# Mutating a minibinder against a tail fiber assembly protein

The surface this binder covers belongs to a tail fiber assembly protein from Enterobacteriaceae. It spans one face of a helix and the neighboring loops and strands, which carry several acidic side chains. The binder, 71 residues long, meets it with two helices.

Target sequence: MLQAPTKLVMQSAALADFNSWEYVPDHRGEIVYNTETGESKEITAPGDYPENTTTIAPLTPYDEWDGEKWVTDTEAQHSAAVGAAEAQRQSLIDTAMASISLIQLKLQAGRNLTQAETARLNAALDYIDAVTATDTSTAPDVIWPELPEA

Starting binder sequence: SEELSEEERERAEAAALRKFKRFAFAARNNPEEFAGIVEAFRKKAESWGNYELLEEFEEFAARLEEERERQ

Predicted structure:
């Protein structure tokens, strides 16, 4: 098992001599990026760079490799920011609705609310209205209404 | 806009799936960016009325979320 000599390794792309061993590039320790996924990995074996990799890091998650460089899809980037803001808007609404769920049940059952419960309900409804009306087209620079105090 | 031709829409739909997989994977460990990508592509699939594409987005996103929680 341990009878073969260790392969020669060069820091440059110089090719092999004429004995049983050859020069191969030594890129070990370098970081490369998969051109299809952007995933980084460290090279741990001698030899040429792996297929479909580049030494150039993507700048954003929205980068797409064009064969020579990473190009940011800025429309996708903005759309994703708007999408994140819209998801946040829905999350805020859902949370506010959950906070008054018992009050909703009491009203459906025909019960009277206390003064404190009525105030809580109206504050939650005002908050929901404000959140619903919040403009998300300026994402990521969206200012959300503050949640009412308990 | 104007309606895309059927052929232009089919090309756009194929590109959207490829882009979704790449961008969602790149952002998989950043919940805010990941959610934004999912929402943006969901809206696009809905605008085309392409619910098969929407299902593919959701299935891929679910796999990424499951793997993230395993870490």
């Amino acid at each position: 098992m341990l009878q073969a000599p260790t392969k020669l390794v060069m820091q440059s792309a110089a090719l092999a001599d004429f004995n049983s061993w050859e020069y191969v590039p030594d890129h070990r320790g370098e970081i490369v990026y998969n051109t299809e996924t952007g995933e980084s990995k460290e090279i741990t074996a001698p030899g040429d760079y792996p297929e479909n990799t580049t030494t150039i890091a993507p700048l954003t998650p929205y980068d797409e490799w064009d064969g020579e460089k990473w190009v940011t899809d800025t429309e996708a980037q903005h759309s994703a920011a708007v999408g994140a803001a819209e998801a946040q808007r829905q999350s805020l609404i859902d949370t506010a609705m959950a906070s008054i769920s018992l009050i909703q049940l009491k009203l459906q059952a025909g019960r009277n609310l206390t003064q404190a419960e009525t105030a809580r309900l109206n504050a939650a409804l005002d908050y929901i209205d404000a959140v619903t009306a919040t403009d998300t087209s300026t994402a990521p620079d969206v200012i959300w209404p503050e949640l009412p105090e308990a | 806009s104007e309606e895309l031709s059927e052929e232009e829409r089919e090309r756009a739909e194929a590109a959207a799936l490829r882009k979704f997989k790449r961008f969602a994977f790149a952002a998989r460990n950043n919940p805010e960016e990941f959610a934004g990508i999912v929402e943006a592509f969901r809206k696009k699939a809905e605008s085309w009325g392409n619910y098969e594409l929407l299902e593919e987005f959701e299935e891929f996103a679910a796999r990424l979320e499951e793997e993230r929680e395993r870490q």

All structures and binding changes here are computed, not measured. Each mutant is built on the best design so far and compared with it.

## F23V

Q: Binder Phe23, in helix 1, packs against target Tyr62 and Ala76. True or false: F23V would boost predicted affinity.

A: False; it stays about level. Valine touches target Pro61 and Tyr62, perhaps making up for the lost Ala76 contact. Binder Lys43 also stops packing against target Glu86.

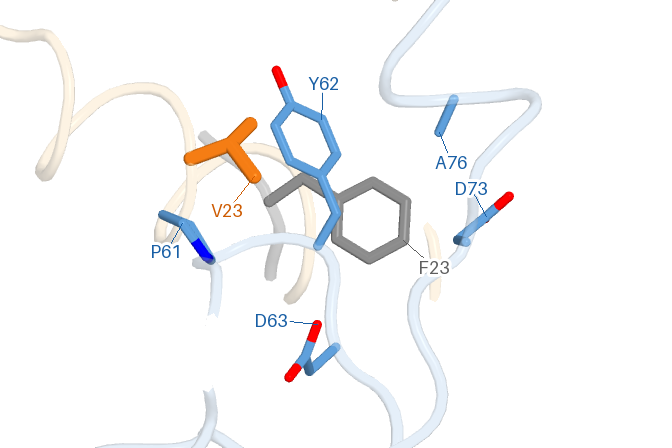
F23V near target Pro61, Tyr62 and Ala76, with the old side chain gray, the new one orange and target residues blue. These views use one predicted model apiece and draw its polar contacts as dashes; only those that persist from model to model count as bonds in the text.

## K19V

Q: Binder Lys19, in helix 1, forms a salt bridge with target Asp73. What does K19V do to predicted affinity?

A: Reduces it sharply, and the mutant cannot be placed reliably. Short, uncharged valine cannot replace the salt bridge, which is the likely cause.

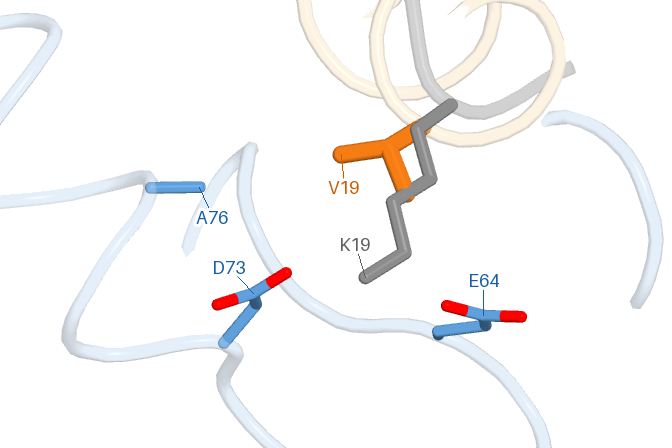
K19V laid onto the earlier design's pose, near target Glu64, Asp73 and Ala76.

## F25L

Q: Binder Phe25, in helix 1, rests against target Glu39. Is F25L an upgrade?

A: No, the prediction is more of a sidegrade. Leucine only grazes that glutamate, suggesting that a smaller hydrophobic side chain suffices here.

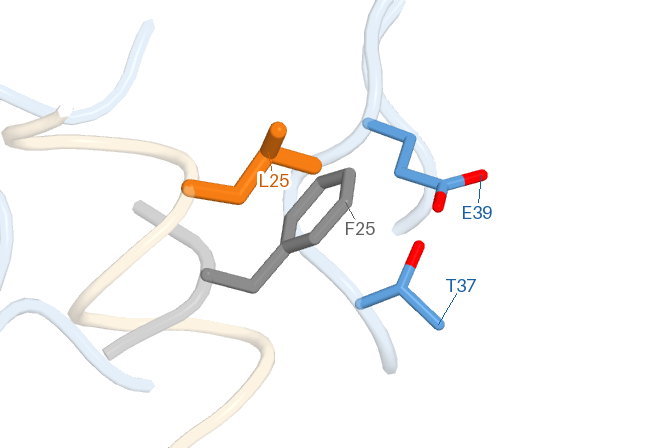
F25L near target Thr37 and Glu39.

## E33L

Q: Binder Glu33, in helix 2, brushes target Pro61 and Tyr62. True or false: E33L would boost predicted affinity.

A: False; it goes down, and the binder's placement becomes uncertain. Branched leucine may fit poorly against this loop, though there are no dependable contacts to show it.

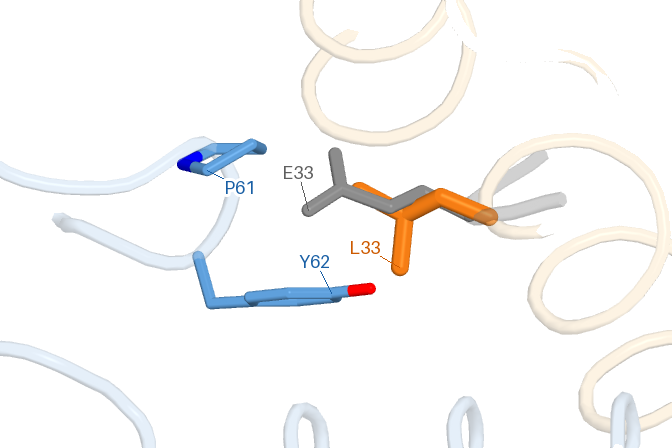
E33L near target Pro61 and Tyr62.

## K19T

Q: Binder Lys19 pairs with target Asp73. What does K19T do to predicted affinity?

A: Reduces it greatly, leaving no trustworthy pose. Polar threonine fares like valine, so lysine's reach and positive charge are probably what count.

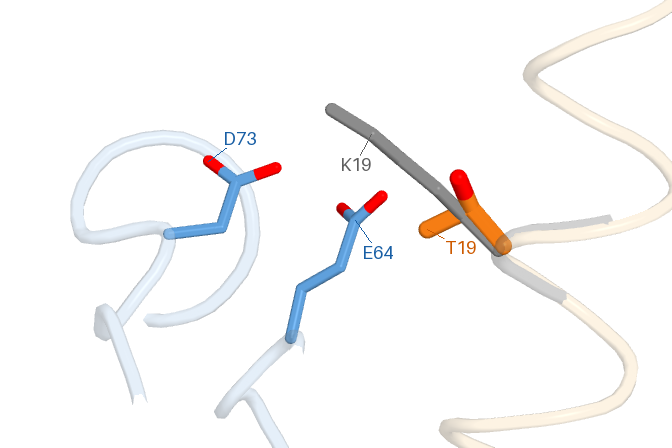
K19T laid onto the earlier design's pose, near target Glu64 and Asp73.

## E33M

Q: Binder Glu33 makes only glancing contact with target Pro61 and Tyr62. Is E33M an upgrade?

A: Yes, a predicted upgrade, and it joins the best design so far. Methionine packs against target Pro61. Its flexible, unbranched chain may settle onto the proline ring in a way leucine cannot.

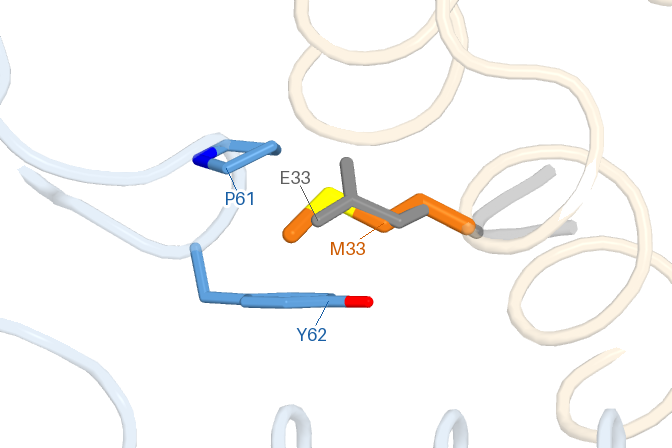
E33M near target Pro61 and Tyr62.

## F25K

Q: Binder Phe25 lies against target Glu39. True or false: F25K would boost predicted affinity.

A: False; it drops, and no convincing pose emerges. Opposite charges might seem a natural match, but given leucine's result, this position apparently prefers hydrophobic character.

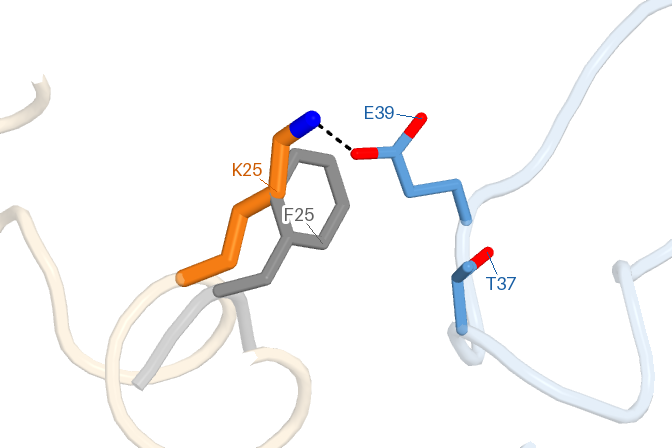
F25K near target Thr37 and Glu39.

## A26R

Q: Binder Ala26, in helix 1, sits against target Pro61. What does A26R do to predicted affinity?

A: Raises it, so the mutation is kept. Arginine retains that packing and hydrogen-bonds to the backbone of target Glu36, Thr37, Pro61 and Asp63. Its long reach and multiple donors probably help by engaging two stretches of the target at once. Binder Arg22 also regains a salt bridge to target Glu64, seen in the starting design.

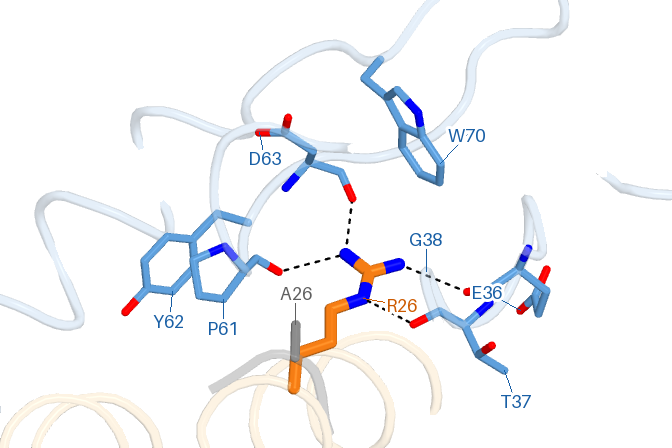
A26R near target Glu36, Thr37, Pro61 and Asp63.

## G36N

Q: Binder Gly36, in helix 2, lightly touches Ser79, Ala80, Gly83 and Ala84 on the target helix. Is G36N an upgrade?

A: No, a large predicted downgrade, with no reliable placement. The helices probably approach too closely here to admit a side chain.

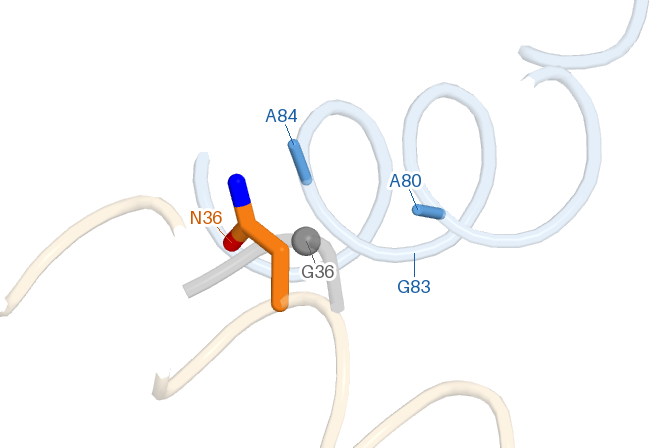
G36N near target Ala80, Gly83 and Ala84.

## R22Y

Q: Binder Arg22, in helix 1, makes a salt bridge with target Glu64. True or false: R22Y would boost predicted affinity.

A: False; it falls steeply. Tyrosine packs against target Glu36, Thr37 and Glu64 and hydrogen-bonds to the backbone of target Asp63, but binder Arg26 loses its bond to target Glu36. The new contacts apparently cannot repay an unreplaced salt bridge and a disturbed neighbor.

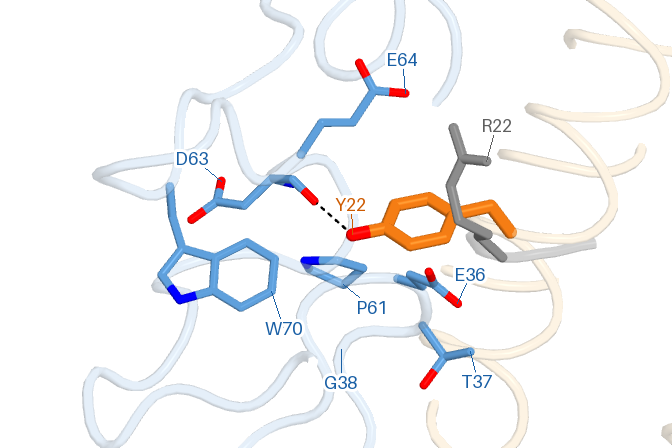
R22Y near target Glu36, Thr37, Asp63 and Glu64.

## F23K

Q: Binder Phe23 now nestles against target Tyr62, Glu64 and Ala76. What does F23K do to predicted affinity?

A: Reduces it severely, and the pose becomes doubtful. Despite the nearby acids, this spot seems to need the nonpolar packing that both phenylalanine and valine provide.

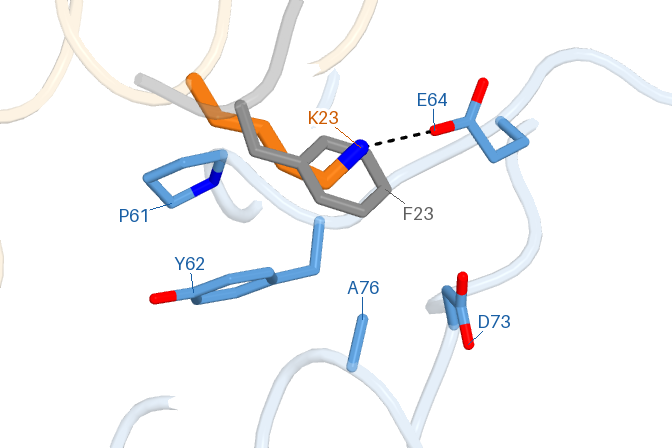
F23K near target Tyr62, Glu64, Asp73 and Ala76.

## E32T

Q: Binder Glu32, in helix 2, just reaches target Ala84. Is E32T an upgrade?

A: No, a sidegrade in the prediction. Threonine makes the same faint contact, so this position probably contributes little.

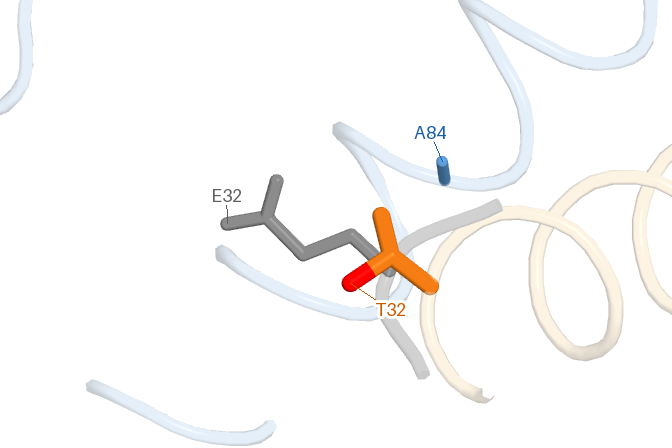
E32T near target Ala84.

## F23Y

Q: Binder Phe23 contacts target Tyr62, Glu64 and Ala76. True or false: F23Y would boost predicted affinity.

A: True, it goes up, and the mutation carries forward. Tyrosine keeps those contacts, adds packing against target Asp73, and hydrogen-bonds to target Glu64 and Asp73. Its hydroxyl likely satisfies the acids while its ring preserves the nonpolar fit. Binder Arg22 also picks up a hydrogen bond to the backbone of target Glu36.

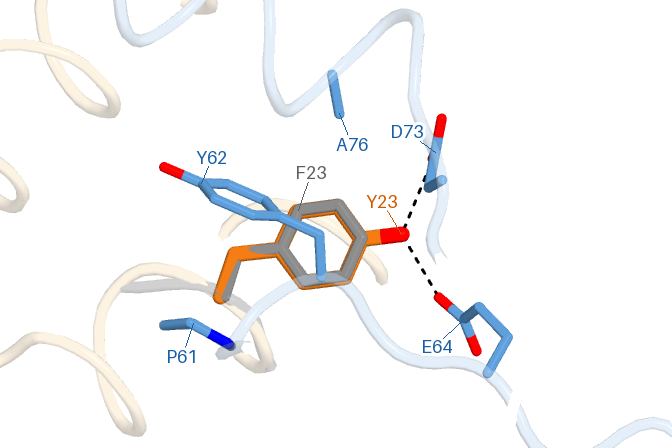
F23Y near target Tyr62, Glu64, Asp73 and Ala76.

## R42K

Q: Binder Arg42, in helix 2, has no lasting contact with the target. What does R42K do to predicted affinity?

A: Leaves it essentially alone. Lysine keeps the charge and likewise stays clear of the target. Binder Glu39 no longer sits near the like charge of target Glu86, without evident benefit.

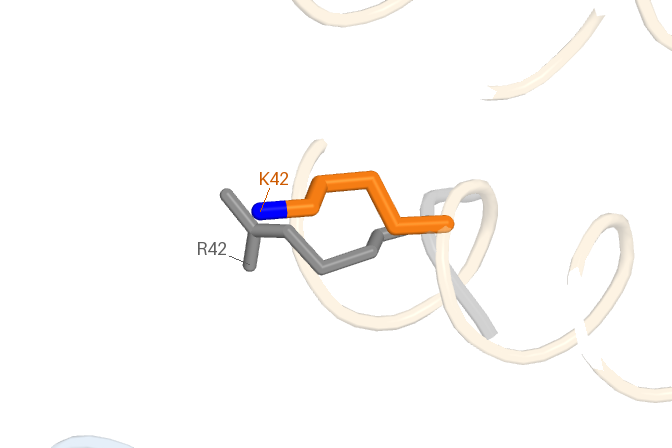
R42K, with no target residue close enough to be drawn.

## A35V

Q: Binder Ala35, in helix 2, does not consistently touch the target. Is A35V an upgrade?

A: Yes, a predicted upgrade, and it enters the best design so far. Valine grazes target Ala87, and binder Glu39 is no longer close to target Glu86. A little extra nonpolar contact may help, but R42K separated the same charges without a gain, so the contacts do not fully explain this result.

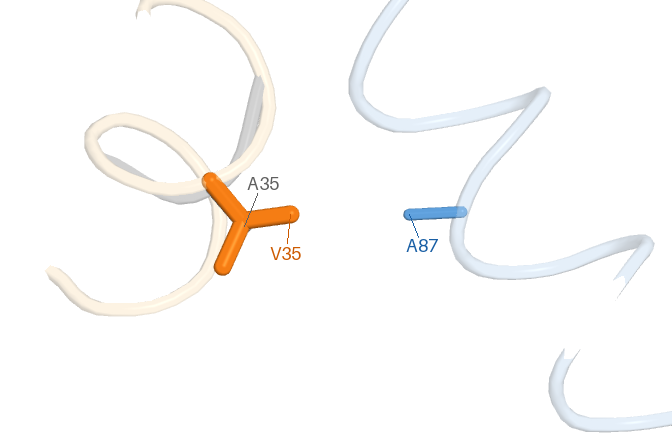
A35V near target Ala87.

## R22N

Q: Binder Arg22 bonds to the backbone of target Glu36 and pairs with target Glu64. True or false: R22N would boost predicted affinity.

A: False; it holds roughly steady. Asparagine keeps the backbone hydrogen bond, while binder Arg18, one helical turn away, takes over the salt bridge. That handover, absent with tyrosine, may explain why this change is tolerated.

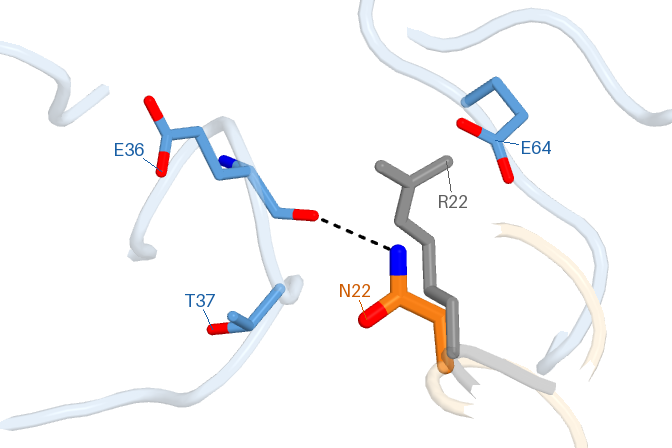
R22N near target Glu36, Thr37 and Glu64.

## A40I

Q: Binder Ala40, in helix 2, packs against target Ser79. What does A40I do to predicted affinity?

A: Reduces it a great deal. Isoleucine contacts both Ser79 and Ala80 of the target, but binder Arg22 loses its hydrogen bond to target Glu36. The extra bulk probably shifts the binder, with effects reaching helix 1.

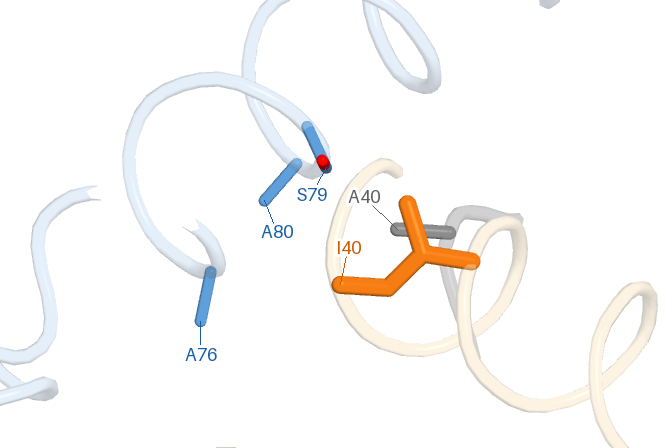
A40I near target Ala76, Ser79 and Ala80.

## G36V

Q: Binder Gly36 skims target Ser79, Ala80, Gly83 and Ala84. Is G36V an upgrade?

A: No, a major predicted downgrade. Valine packs against target Ala80 and Ala84, but binder Glu39 leaves target Gly83, and binder Arg22 loses its bond to target Glu36. Polar and nonpolar replacements both fare badly, pointing to a lack of room.

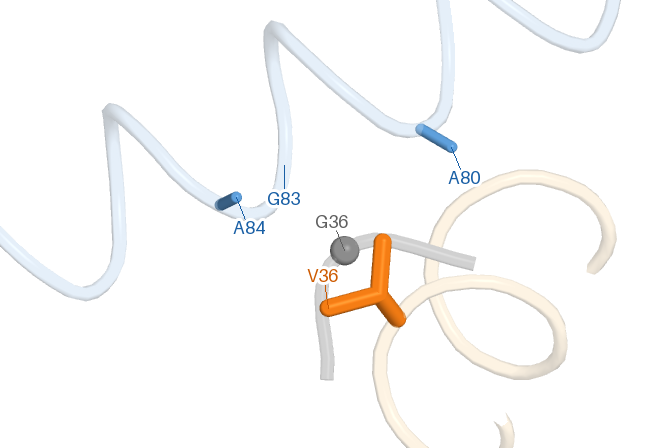
G36V near target Ala80, Gly83 and Ala84.

## M33F

Q: Binder Met33 rests on target Pro61. True or false: M33F would boost predicted affinity.

A: False; it declines. Phenylalanine still packs against the proline, but binder Phe25 loses contact with target Glu39. Together with leucine's result, this suggests that a slender, flexible shape matters more here than hydrophobicity alone.

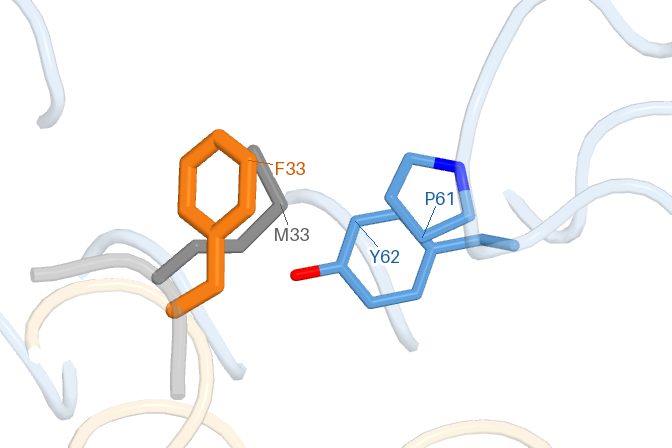
M33F near target Pro61 and Tyr62.

## What this target wants from a binder

The best design overall combines F23Y+A26R+E33M+A35V. It is predicted to bind far better than the starting design, and its interface is modelled with confidence.

Final binder sequence: SEELSEEERERAEAAALRKFKRYAFRARNNPEMFVGIVEAFRKKAESWGNYELLEEFEEFAARLEEERERQ

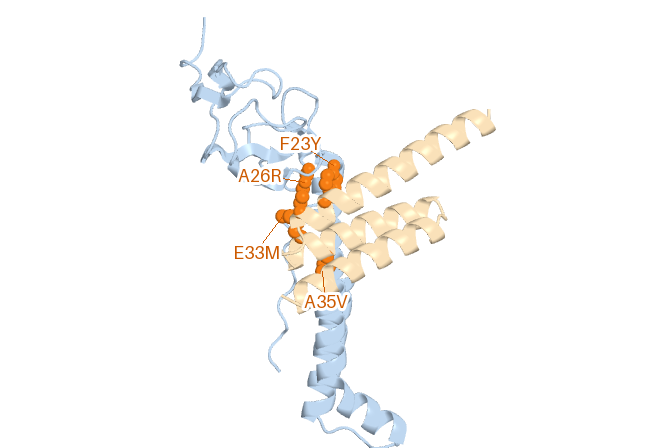
The whole final complex, with the target pale blue, the binder pale orange and side chains that differ from the start shown as orange spheres.

On binder helix 1, the predictions favor long, basic side chains facing the target's loops and strands. Lys19 pairs with target Asp73, and Arg26 bonds to the backbone of target Thr37, Pro61 and Asp63. Arg22 pairs with target Glu64, though asparagine serves when binder Arg18 steps in. Binder position 23 does best with tyrosine, which combines packing with hydrogen bonds to target Glu64 and Asp73. Position 25 suits a hydrophobic residue, either phenylalanine or leucine.

On binder helix 2, they favor flexible methionine at 33 against target Pro61, valine at 35 near target Ala87, and tiny Gly36 and Ala40 against the target helix. Binder Ile37 on target Tyr62, binder Glu39 on target Gly83 and binder Lys43 paired with target Glu86 complete the interface, though none was mutated. Binder positions 32 and 42 tolerate the changes tried.

The predictions argue against added bulk at binder positions 36 and 40, short uncharged residues at 19, tyrosine at 22, and leucine or phenylalanine at 33. They also disfavor lysine at 23 or 25: a nearby target acid is not reason enough to trade hydrophobic packing for a positive charge.